User: The target is the LDOC1-like protein of Ambystoma mexicanum.

Target sequence: MATPQQVQELVAAVQSLNLEMQNLQAANATLQQRMTEMERPSTDLPPLPLVTGKFDGSPKRVKEFLDSCNLHFSFRPQTFASDHAKVGFMITHMTGNALAWATPLVNQPDPVLQDYNAFKTLMQQTFLVPKALFWHRKIFLISDKEVRIF

Starting minibinder: SRALARDLLRKADWLVRAAGEQERSSLVLLGDAARRDPGMTPADVRRSRRRIHRRARIYRRRARFARRYAYGQTPMAEFARSLLRSLAEVRAV

This is the structural model for those sequences.
């Protein structure tokens, strides 16, 4: 004879199964959308002469770098259909302090590499701060692992 | 009950199809990403492929739990515990 607790556990298990099936359905809808975007005939313009300098982490060049990246993304929408492709393009055009900042993210690897908006935000938070203010925060916040939020 | 058994069989069939769809689509997209993205290392690809396959196996195992219970092959308490344990396993993957 099933106890009330055993029946309650069964109901909870089936409800949890239903929730996970809904999650799988949503995940598959997202995958299907990405498959459709990948398989569309290319509408990319012919390759433009590439004049994208490498980004060295200078705060005054952050907007210029991002605008140049976005221009490439807009002209080659199939090439840059995935967030990982966008992030990869950005990192391959980094040097100096920017590359030094990105290298640990690549080597771990960090989940942010799969989310273009999150990566862009993190990069802006890191490099849009003037050098003097950035060094002051680093020096006066000789702290633990939470310095990164500055 | 017969109603619950029929419902679980429908869910099991759906899970097998959806898991196969997720596995197949994820592998195609992973292959495309690896070809297009110089930042994706061979180790990243192997890790992602392993995760894709493992997640699909967990879904298929859930379908087997549901089918076995629907056919009267396992006690209710065993089915409930197995299903809940599988949920924890997916969160770990």
């Amino acid at each position: 004879m099933a106890t009330p607790q055993q029946v309650q556990e069964l109901v909870a298990a089936v409800q949890s199964l239903n929730l996970e099936m809904q999650n799988l359905q949503a995940a598959n809808a997202t995958l299907q959308q990405r498959m459709t975007e990948m398989e569309r005939p290319s509408t990319d313009l012919p390759p433009l002469p590439l004049v994208t300098g490498k980004f060295d982490g200078s705060p005054k060049r952050v907007k210029e770098f991002l605008d140049s990246c976005n221009l490439h993304f807009s002209f080659r929408p199939q090439t840059f259909a995935s967030d990982h492709a966008k992030v990869g393009f950005m990192i391959t055009h980094m040097t100096g302090n920017a590359l030094a900042w990105a290298t640990p993210l690549v080597n771990q690897p960090d989940p942010v590499l799969q989310d273009y908006n999150a990566f862009k935000t993190l990069m802006q938070q890191t490099f849009l701060v003037p050098k003097a203010l950035f060094w002051h925060r680093k020096i006066f916040l000789i702290s633990d692992k939470e310095v990164r939020i500055f | 009950s017969r109603a619950l058994a029929r419902d679980l069989l429908r869910k099991a069939d759906w899970l097998v199809r959806a898991a196969g769809e997720q596995e197949r689509s994820s592998l195609v997209l992973l292959g495309d990403a690896a070809r297009r993205d110089p930042g994706m290392t061979p180790a990243d690809v192997r890790r992602s492929r392993r995760r894709i396959h493992r997640r699909a196996r967990i879904y298929r195992r859930r379908a087997r739990f549901a089918r076995r219970y629907a056919y009267g092959q396992t006690p209710m308490a065993e089915f409930a515990r197995s299903l809940l344990r599988s949920l924890a396993e997916v969160r770990a993957v």

Model: All structures and binding outcomes here are computed, not measured.

User: The first round is L8M/S25I/L84Y. The binder's Leu8 grazes the target's Leu17, Ser25 lies against its Leu31 and Met35, and Leu84 against its Ala13. What happens?

Model: Predicted affinity holds about steady, so the parent sequence stays. Met8 reaches the target's Val14, Ile25 adds Gln32, and Tyr84 hydrogen-bonds to the backbone of Ala13. Contacts lost from the binder's Gln22 and Ala80 may offset these gains.

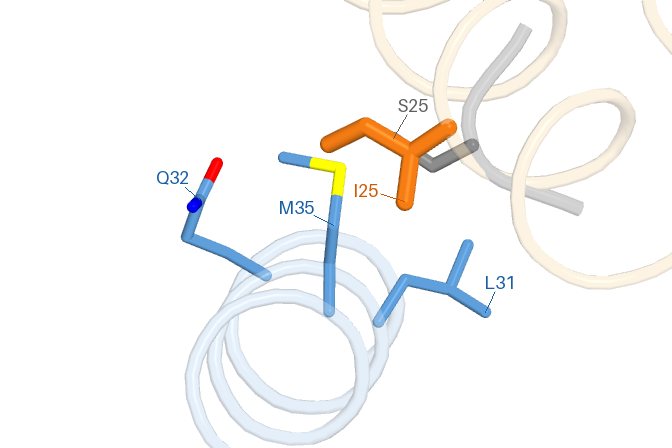
S25I beside the target's Leu31, Gln32 and Met35, with the old side chain gray, the new one orange and target residues blue. In every panel, a dashed line is a polar contact in that particular model; a bond that most other predictions lack is treated as absent in the text.

User: What about A18L/M40A? The binder's Ala18 touches the target's Leu24, and its backbone hydrogen-bonds to Asn28. Met40, in a binder loop, has no lasting contact.

Model: Computed binding goes down. Leu18 adds the target's Gln25, but the binder shifts, parting its Trp14 from Leu24 and its Gln22 from Leu31. Leucine may be too bulky here, though Ala40 could contribute.

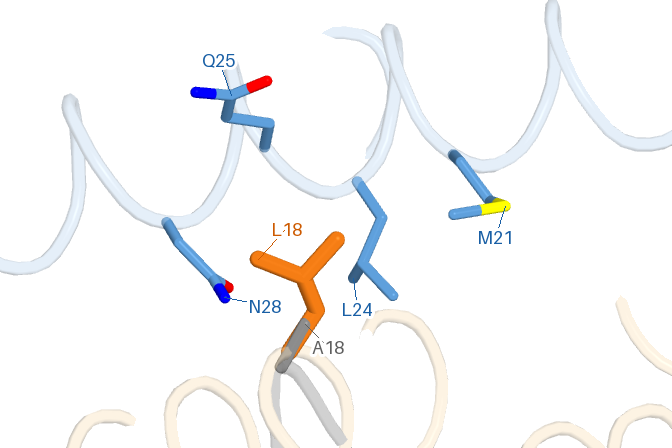
A18L with the target's Met21, Leu24, Gln25 and Asn28.

User: Next is R24Y/Y59H. The binder's Arg24 has no stable partner, while Tyr59, on its second helix, meets the target's Leu24.

Model: Predicted affinity rises, and this becomes the parent sequence. The binder repositions, with His59 still on the target's Leu24 and Tyr24 only brushing Met35 and Leu50. Such light contacts do not explain the gain.

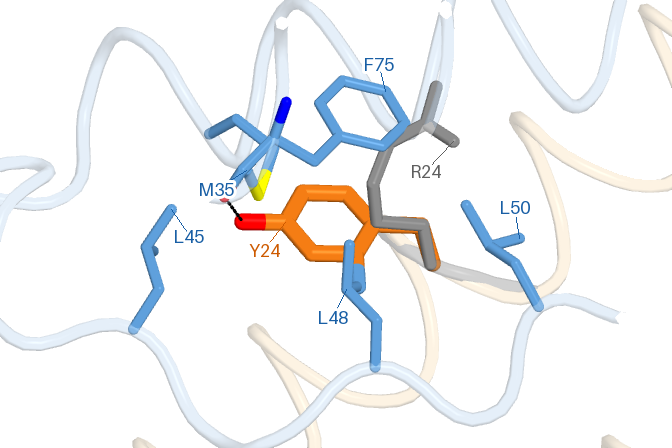
R24Y near the target's Met35 and Leu50.

User: And M76W/A80D, in the binder's third helix? Met76 rests on the target's Ala2, Gln6 and Leu10, and Ala80 on its Glu9.

Model: The pair is computed to be strongly unfavorable. Trp76 touches only the target's Glu9, Asp80 has no steady partner, and the binder's Trp14 loses Leu24 and Gln25 as the pose changes. Repulsion between Asp80 and Glu9, or the tryptophan's bulk, could be responsible.

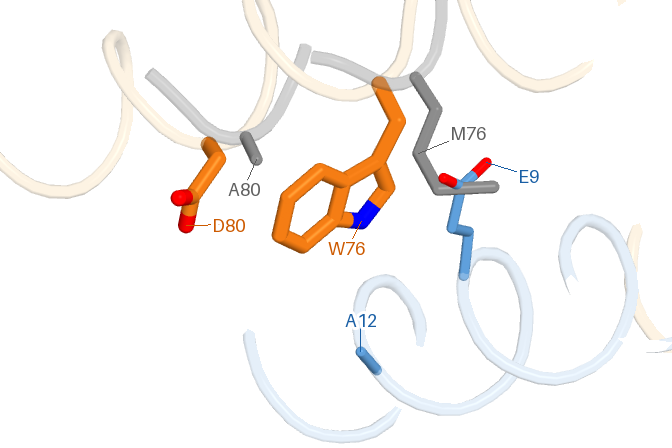
M76W/A80D with the target's Glu9 and Ala12.

User: How does S25N/R62I/A66L fare? The binder's Ser25 touches the target's Leu31 and Met35 and now hydrogen-bonds to Gln32. Arg62 skims the target's Ser16, Leu17 and Glu20, while Ala66 makes no regular contact.

Model: Computed binding goes up, and all three mutations join the parent sequence. Asn25 keeps Leu31 and Met35. In an adjusted pose, the binder's Leu66 and Leu87 settle on the target's Leu17, Ile62 grazes it, and His59 hydrogen-bonds to Glu20. Burying the greasy Leu17 plausibly helps, though no mutation is tested alone.

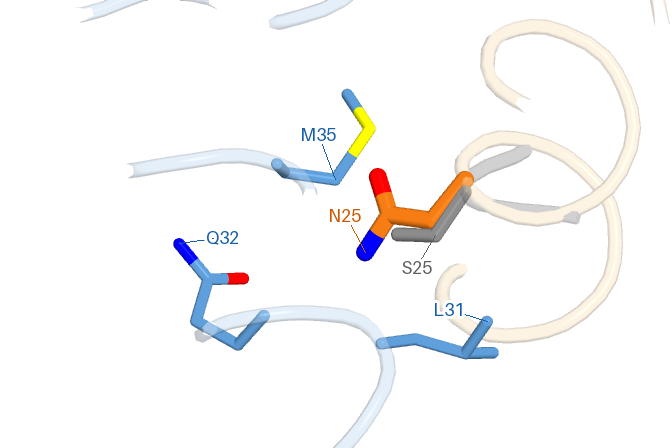
S25N beside the target's Leu31, Gln32 and Met35.

User: Then comes L4F/R10A/L84Q. Of these binder residues, only Leu84 has a steady contact, with the target's Ala13.

Model: Predicted affinity is essentially unchanged. The pose moves, Phe4 reaches the target's Leu10 and Val14, and Gln84 keeps Ala13 while hydrogen-bonding to Ser16. Ala10 stays out of contact. The new interactions may merely repay the cost of burying a polar group and shifting.

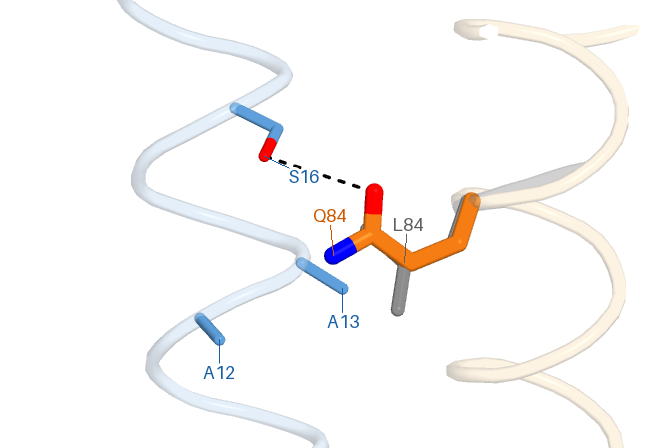
L84Q with the target's Ala12, Ala13 and Ser16.

User: What does A19M/L29E/R91K do? The binder's Ala19 brushes the target's Leu24, Leu29 nestles among its Leu31, Arg34 and Met35, and Arg91 has no fixed partner.

Model: It is predicted to diminish binding sharply, with no reliable pose from which to read contacts. A charged Glu29 in a largely hydrophobic patch is a likely cause, but Met19 might also crowd the interface.

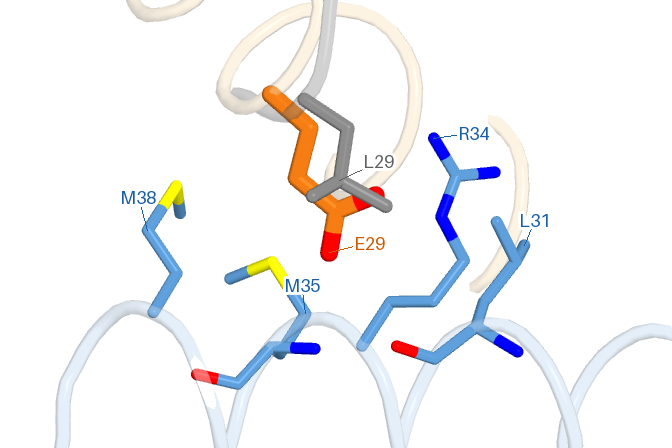
L29E overlaid on the parent's pose, near the target's Leu31, Arg34 and Met35.

User: Suppose L4F/L84Q comes without R10A, again replacing the binder's unengaged Leu4 and the Leu84 that touches the target's Ala13?

Model: Computed binding stays level with the parent's. Phe4 again meets the target's Leu10 and Val14, and Gln84 bonds to Ser16. The binder's Arg10 therefore seems to matter little.

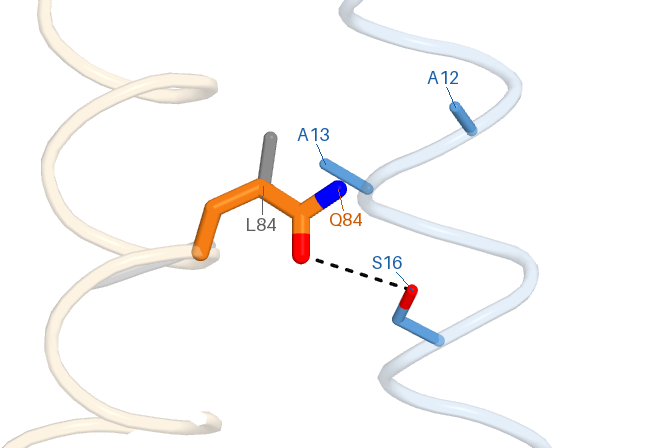
L84Q beside the target's Ala12, Ala13 and Ser16.

User: Now D32N/M76W/L84F. The binder's Asp32 touches the target's Met38, Met76 covers its Ala2, Gln6, Val7 and Leu10, and Leu84 meets its Ala13.

Model: Predicted affinity falls steeply. All three keep their partners and Phe84 adds the target's Ala12, but the binder shifts and its Ala80 leaves Glu9. Trp76 features in both this drop and an earlier one, so its size is suspect, though it never appears alone.

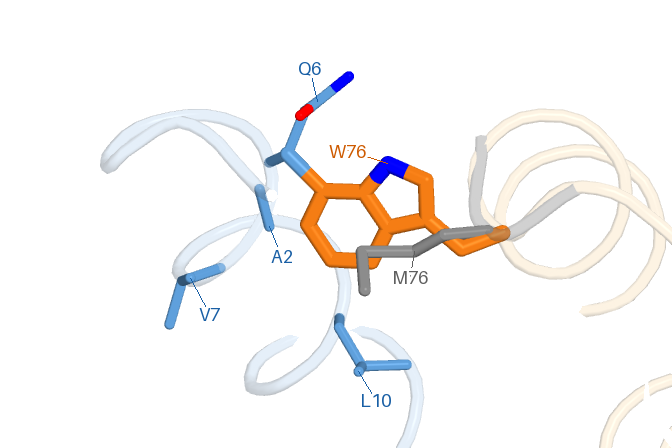
M76W with the target's Ala2, Gln6, Val7 and Leu10.

User: What of E23L/L29F/L83F? The binder's Glu23 has no steady contact, Leu29 sits on the target's Leu31, Arg34 and Met35, and Leu83 on its Ala13 and Leu17.

Model: These are computed to be highly unfavorable. Phe29 trades the target's Met35 for Met38 and Phe75, Phe83 keeps its partners, and Leu23 remains unengaged. The binder's Gln22 loses Leu31 and its Leu87 loses Leu17, suggesting that the rings push a close fit out of place.

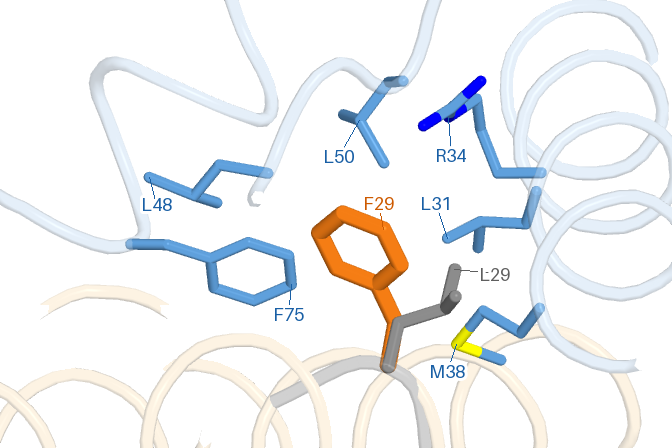
L29F among the target's Leu31, Arg34, Met38 and Phe75.

User: And S26Y/L27W/F79W? The binder's Ser26 skims the target's Leu31, Leu27 has no regular partner, and Phe79 lies on the target's Leu10.

Model: Computed binding goes down. Tyr26 leans on the target's Leu31, Trp27 reaches His84, and Trp79 retains Leu10. The contacts leave the loss unexplained, although three large rings may be hard to accommodate.

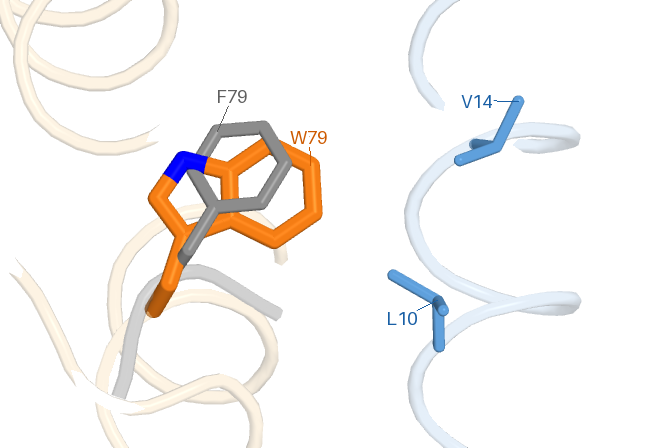
F79W beside the target's Leu10 and Val14.

User: How about N25L/D32E? The binder's Asn25 contacts the target's Leu31 and Met35, and Asp32 its Met38.

Model: There is no real change in predicted affinity. Leu25 adds the target's Gln32, Glu32 keeps Met38, and the binder's Glu21 engages Asn28 and Gln32. Position 25 appears to accept polar and nonpolar side chains alike.

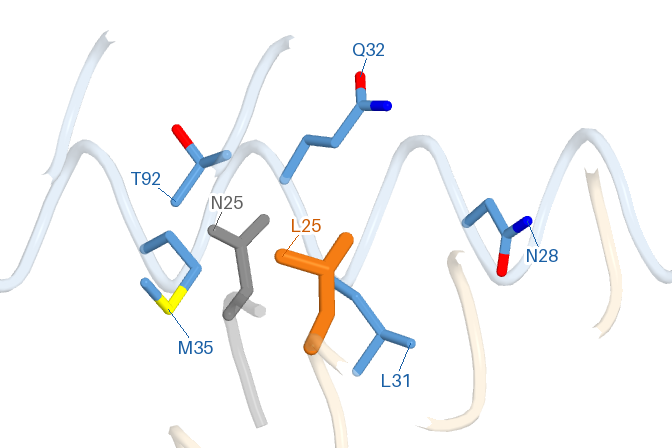
N25L with the target's Asn28, Leu31, Gln32 and Met35.

User: Next is L15R/A77G/V90H. The binder's Leu15 grazes the target's Leu24, Ala77 touches its Gln6, and Val90 its Glu20.

Model: Predicted affinity falls a long way, and the pose is too uncertain to give contacts. Arg15 may bring charge into hydrophobic surroundings, and Gly77 may loosen the third helix, but His90 cannot be ruled out.

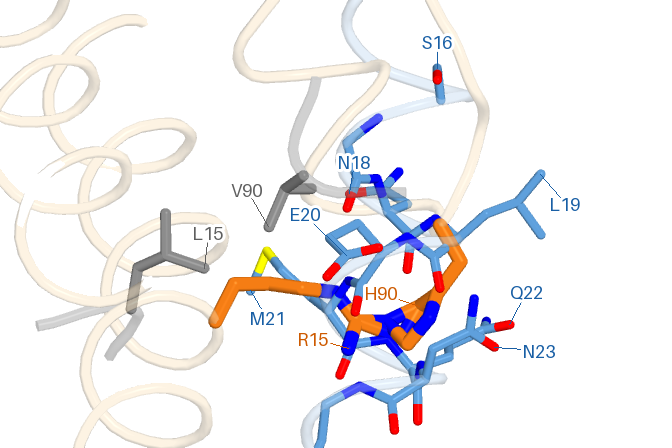
V90H and L15R overlaid on the parent's pose, near the target's Leu17, Glu20, Met21 and Leu24.

User: What follows from A18P/L87M/V90I? The binder's Ala18 meets the target's Leu24 and bonds to Asn28 through its backbone. Leu87 spans the target's Ser16, Leu17 and Glu20, and Val90 also touches Glu20.

Model: The set is predicted to diminish binding greatly, leaving no trustworthy pose. Proline lacks the backbone hydrogen a helix needs, so Pro18 probably distorts the first helix. The two milder substitutions cannot be judged separately.

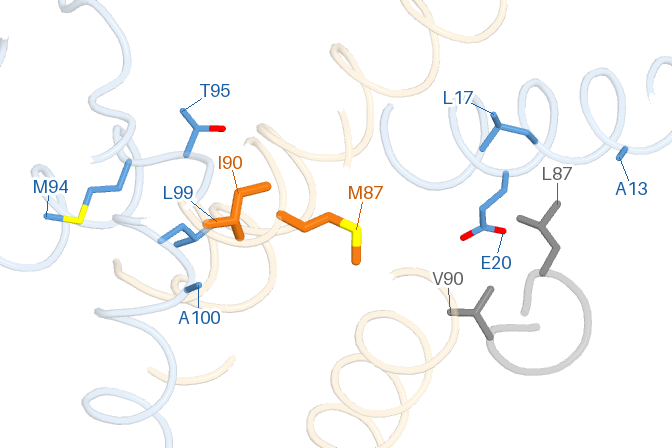
L87M/V90I overlaid on the parent's pose, near the target's Ala13, Leu17 and Glu20.

User: And Q22N/M76V? The binder's Gln22 lies against the target's Leu24 and Leu31, and Met76 against its Ala2, Gln6, Val7 and Leu10.

Model: Computed binding hardly moves. In a shifted pose, Asn22 gives up the target's Leu31 but hydrogen-bonds to Asn28, and Val76 holds only Gln6 and Leu10. Those two contacts may be enough at position 76.

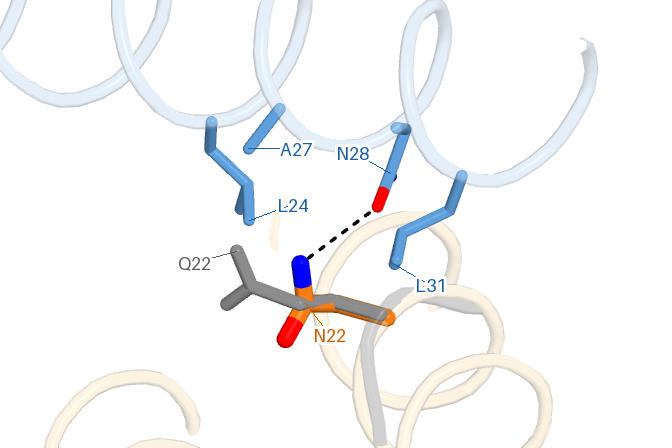
Q22N with the target's Leu24, Asn28 and Leu31.

User: What about Y24F/N25S? The binder's Tyr24 now has no lasting contact, and Asn25 touches the target's Leu31 and Met35.

Model: The pair is computed to be neutral. Phe24 stays unengaged, Ser25 regains its hydrogen bond to the target's Gln32, and the binder's Arg91 bonds to Ser16. Since serine serves about as well, the gain from S25N/R62I/A66L probably owes more to positions 62 and 66.

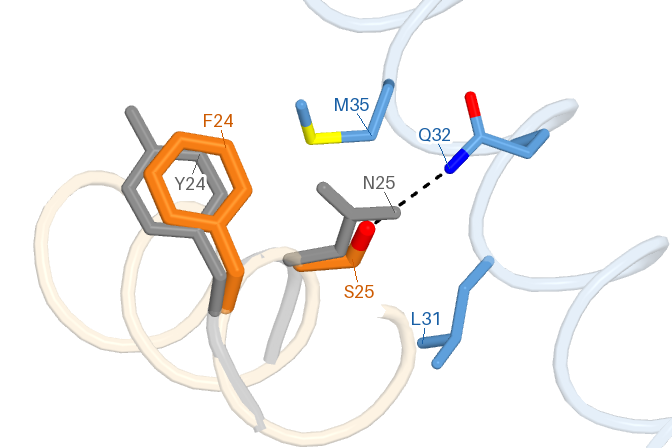
N25S and Y24F near the target's Leu31, Gln32 and Met35.

User: Consider H53P/H59Y/M76V. The binder's His53 has no steady partner, His59 bonds to the target's Glu20 and touches Leu24, and Met76 covers its Ala2, Gln6, Val7 and Leu10.

Model: Predicted affinity remains about the same. Tyr59 preserves both interactions, so either ring seems to suit, and Val76 again keeps Gln6 and Leu10. Pro53 stays off the target. Elsewhere, the binder's Leu15 meets Met21 and its Arg91 forms a salt bridge with Glu20, without evident benefit.

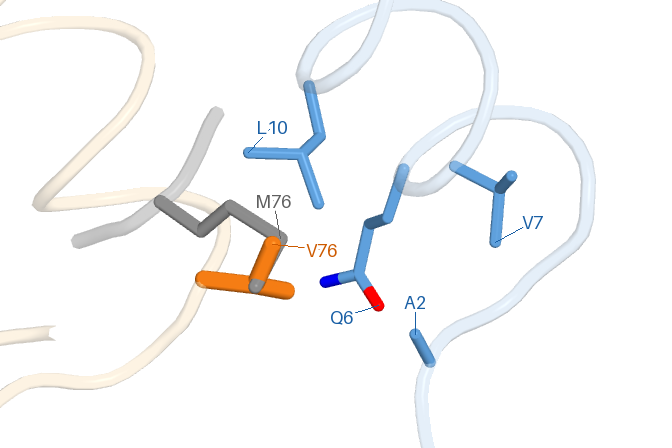
M76V beside the target's Ala2, Gln6, Val7 and Leu10.

User: Which design comes out best, and what does this target want?

Model: The best by predicted binding carries R24Y/S25N/Y59H/R62I/A66L, and its interface is modelled with confidence: SRALARDLLRKADWLVRAAGEQEYNSLVLLGDAARRDPGMTPADVRRSRRRIHRRARIHRRIARFLRRYAYGQTPMAEFARSLLRSLAEVRAV

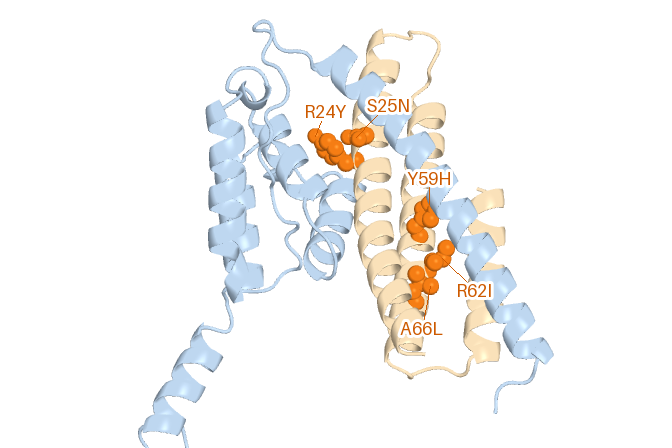
The final complex, with the target pale blue, the binder pale orange and the mutated side chains as orange spheres.

The predictions favor hydrophobic cover along the target's helical face. The binder's Met76 and Phe79 cover Leu10; its Leu66, Leu83 and Leu87 gather around Leu17; its Trp14 and Ala18 meet Leu24; and its Val28 and Leu29 hold Met35. Polar partners complete the fit, with the binder's Lys11 bonding to the target's Asn18, and its Arg55 and His59 to Glu20.

They favor small residues at binder positions 18 and 80, leucine at 29 and 83, methionine or valine at 76, and histidine or tyrosine at 59, while 25 and 84 tolerate variety. Although the evidence comes from combined mutations, they argue against tryptophan at 76, larger rings at 29, 79 and 83, charge at 15, 29 and 80, and proline or glycine where helices touch the target. Extra contacts alone often leave computed binding no better.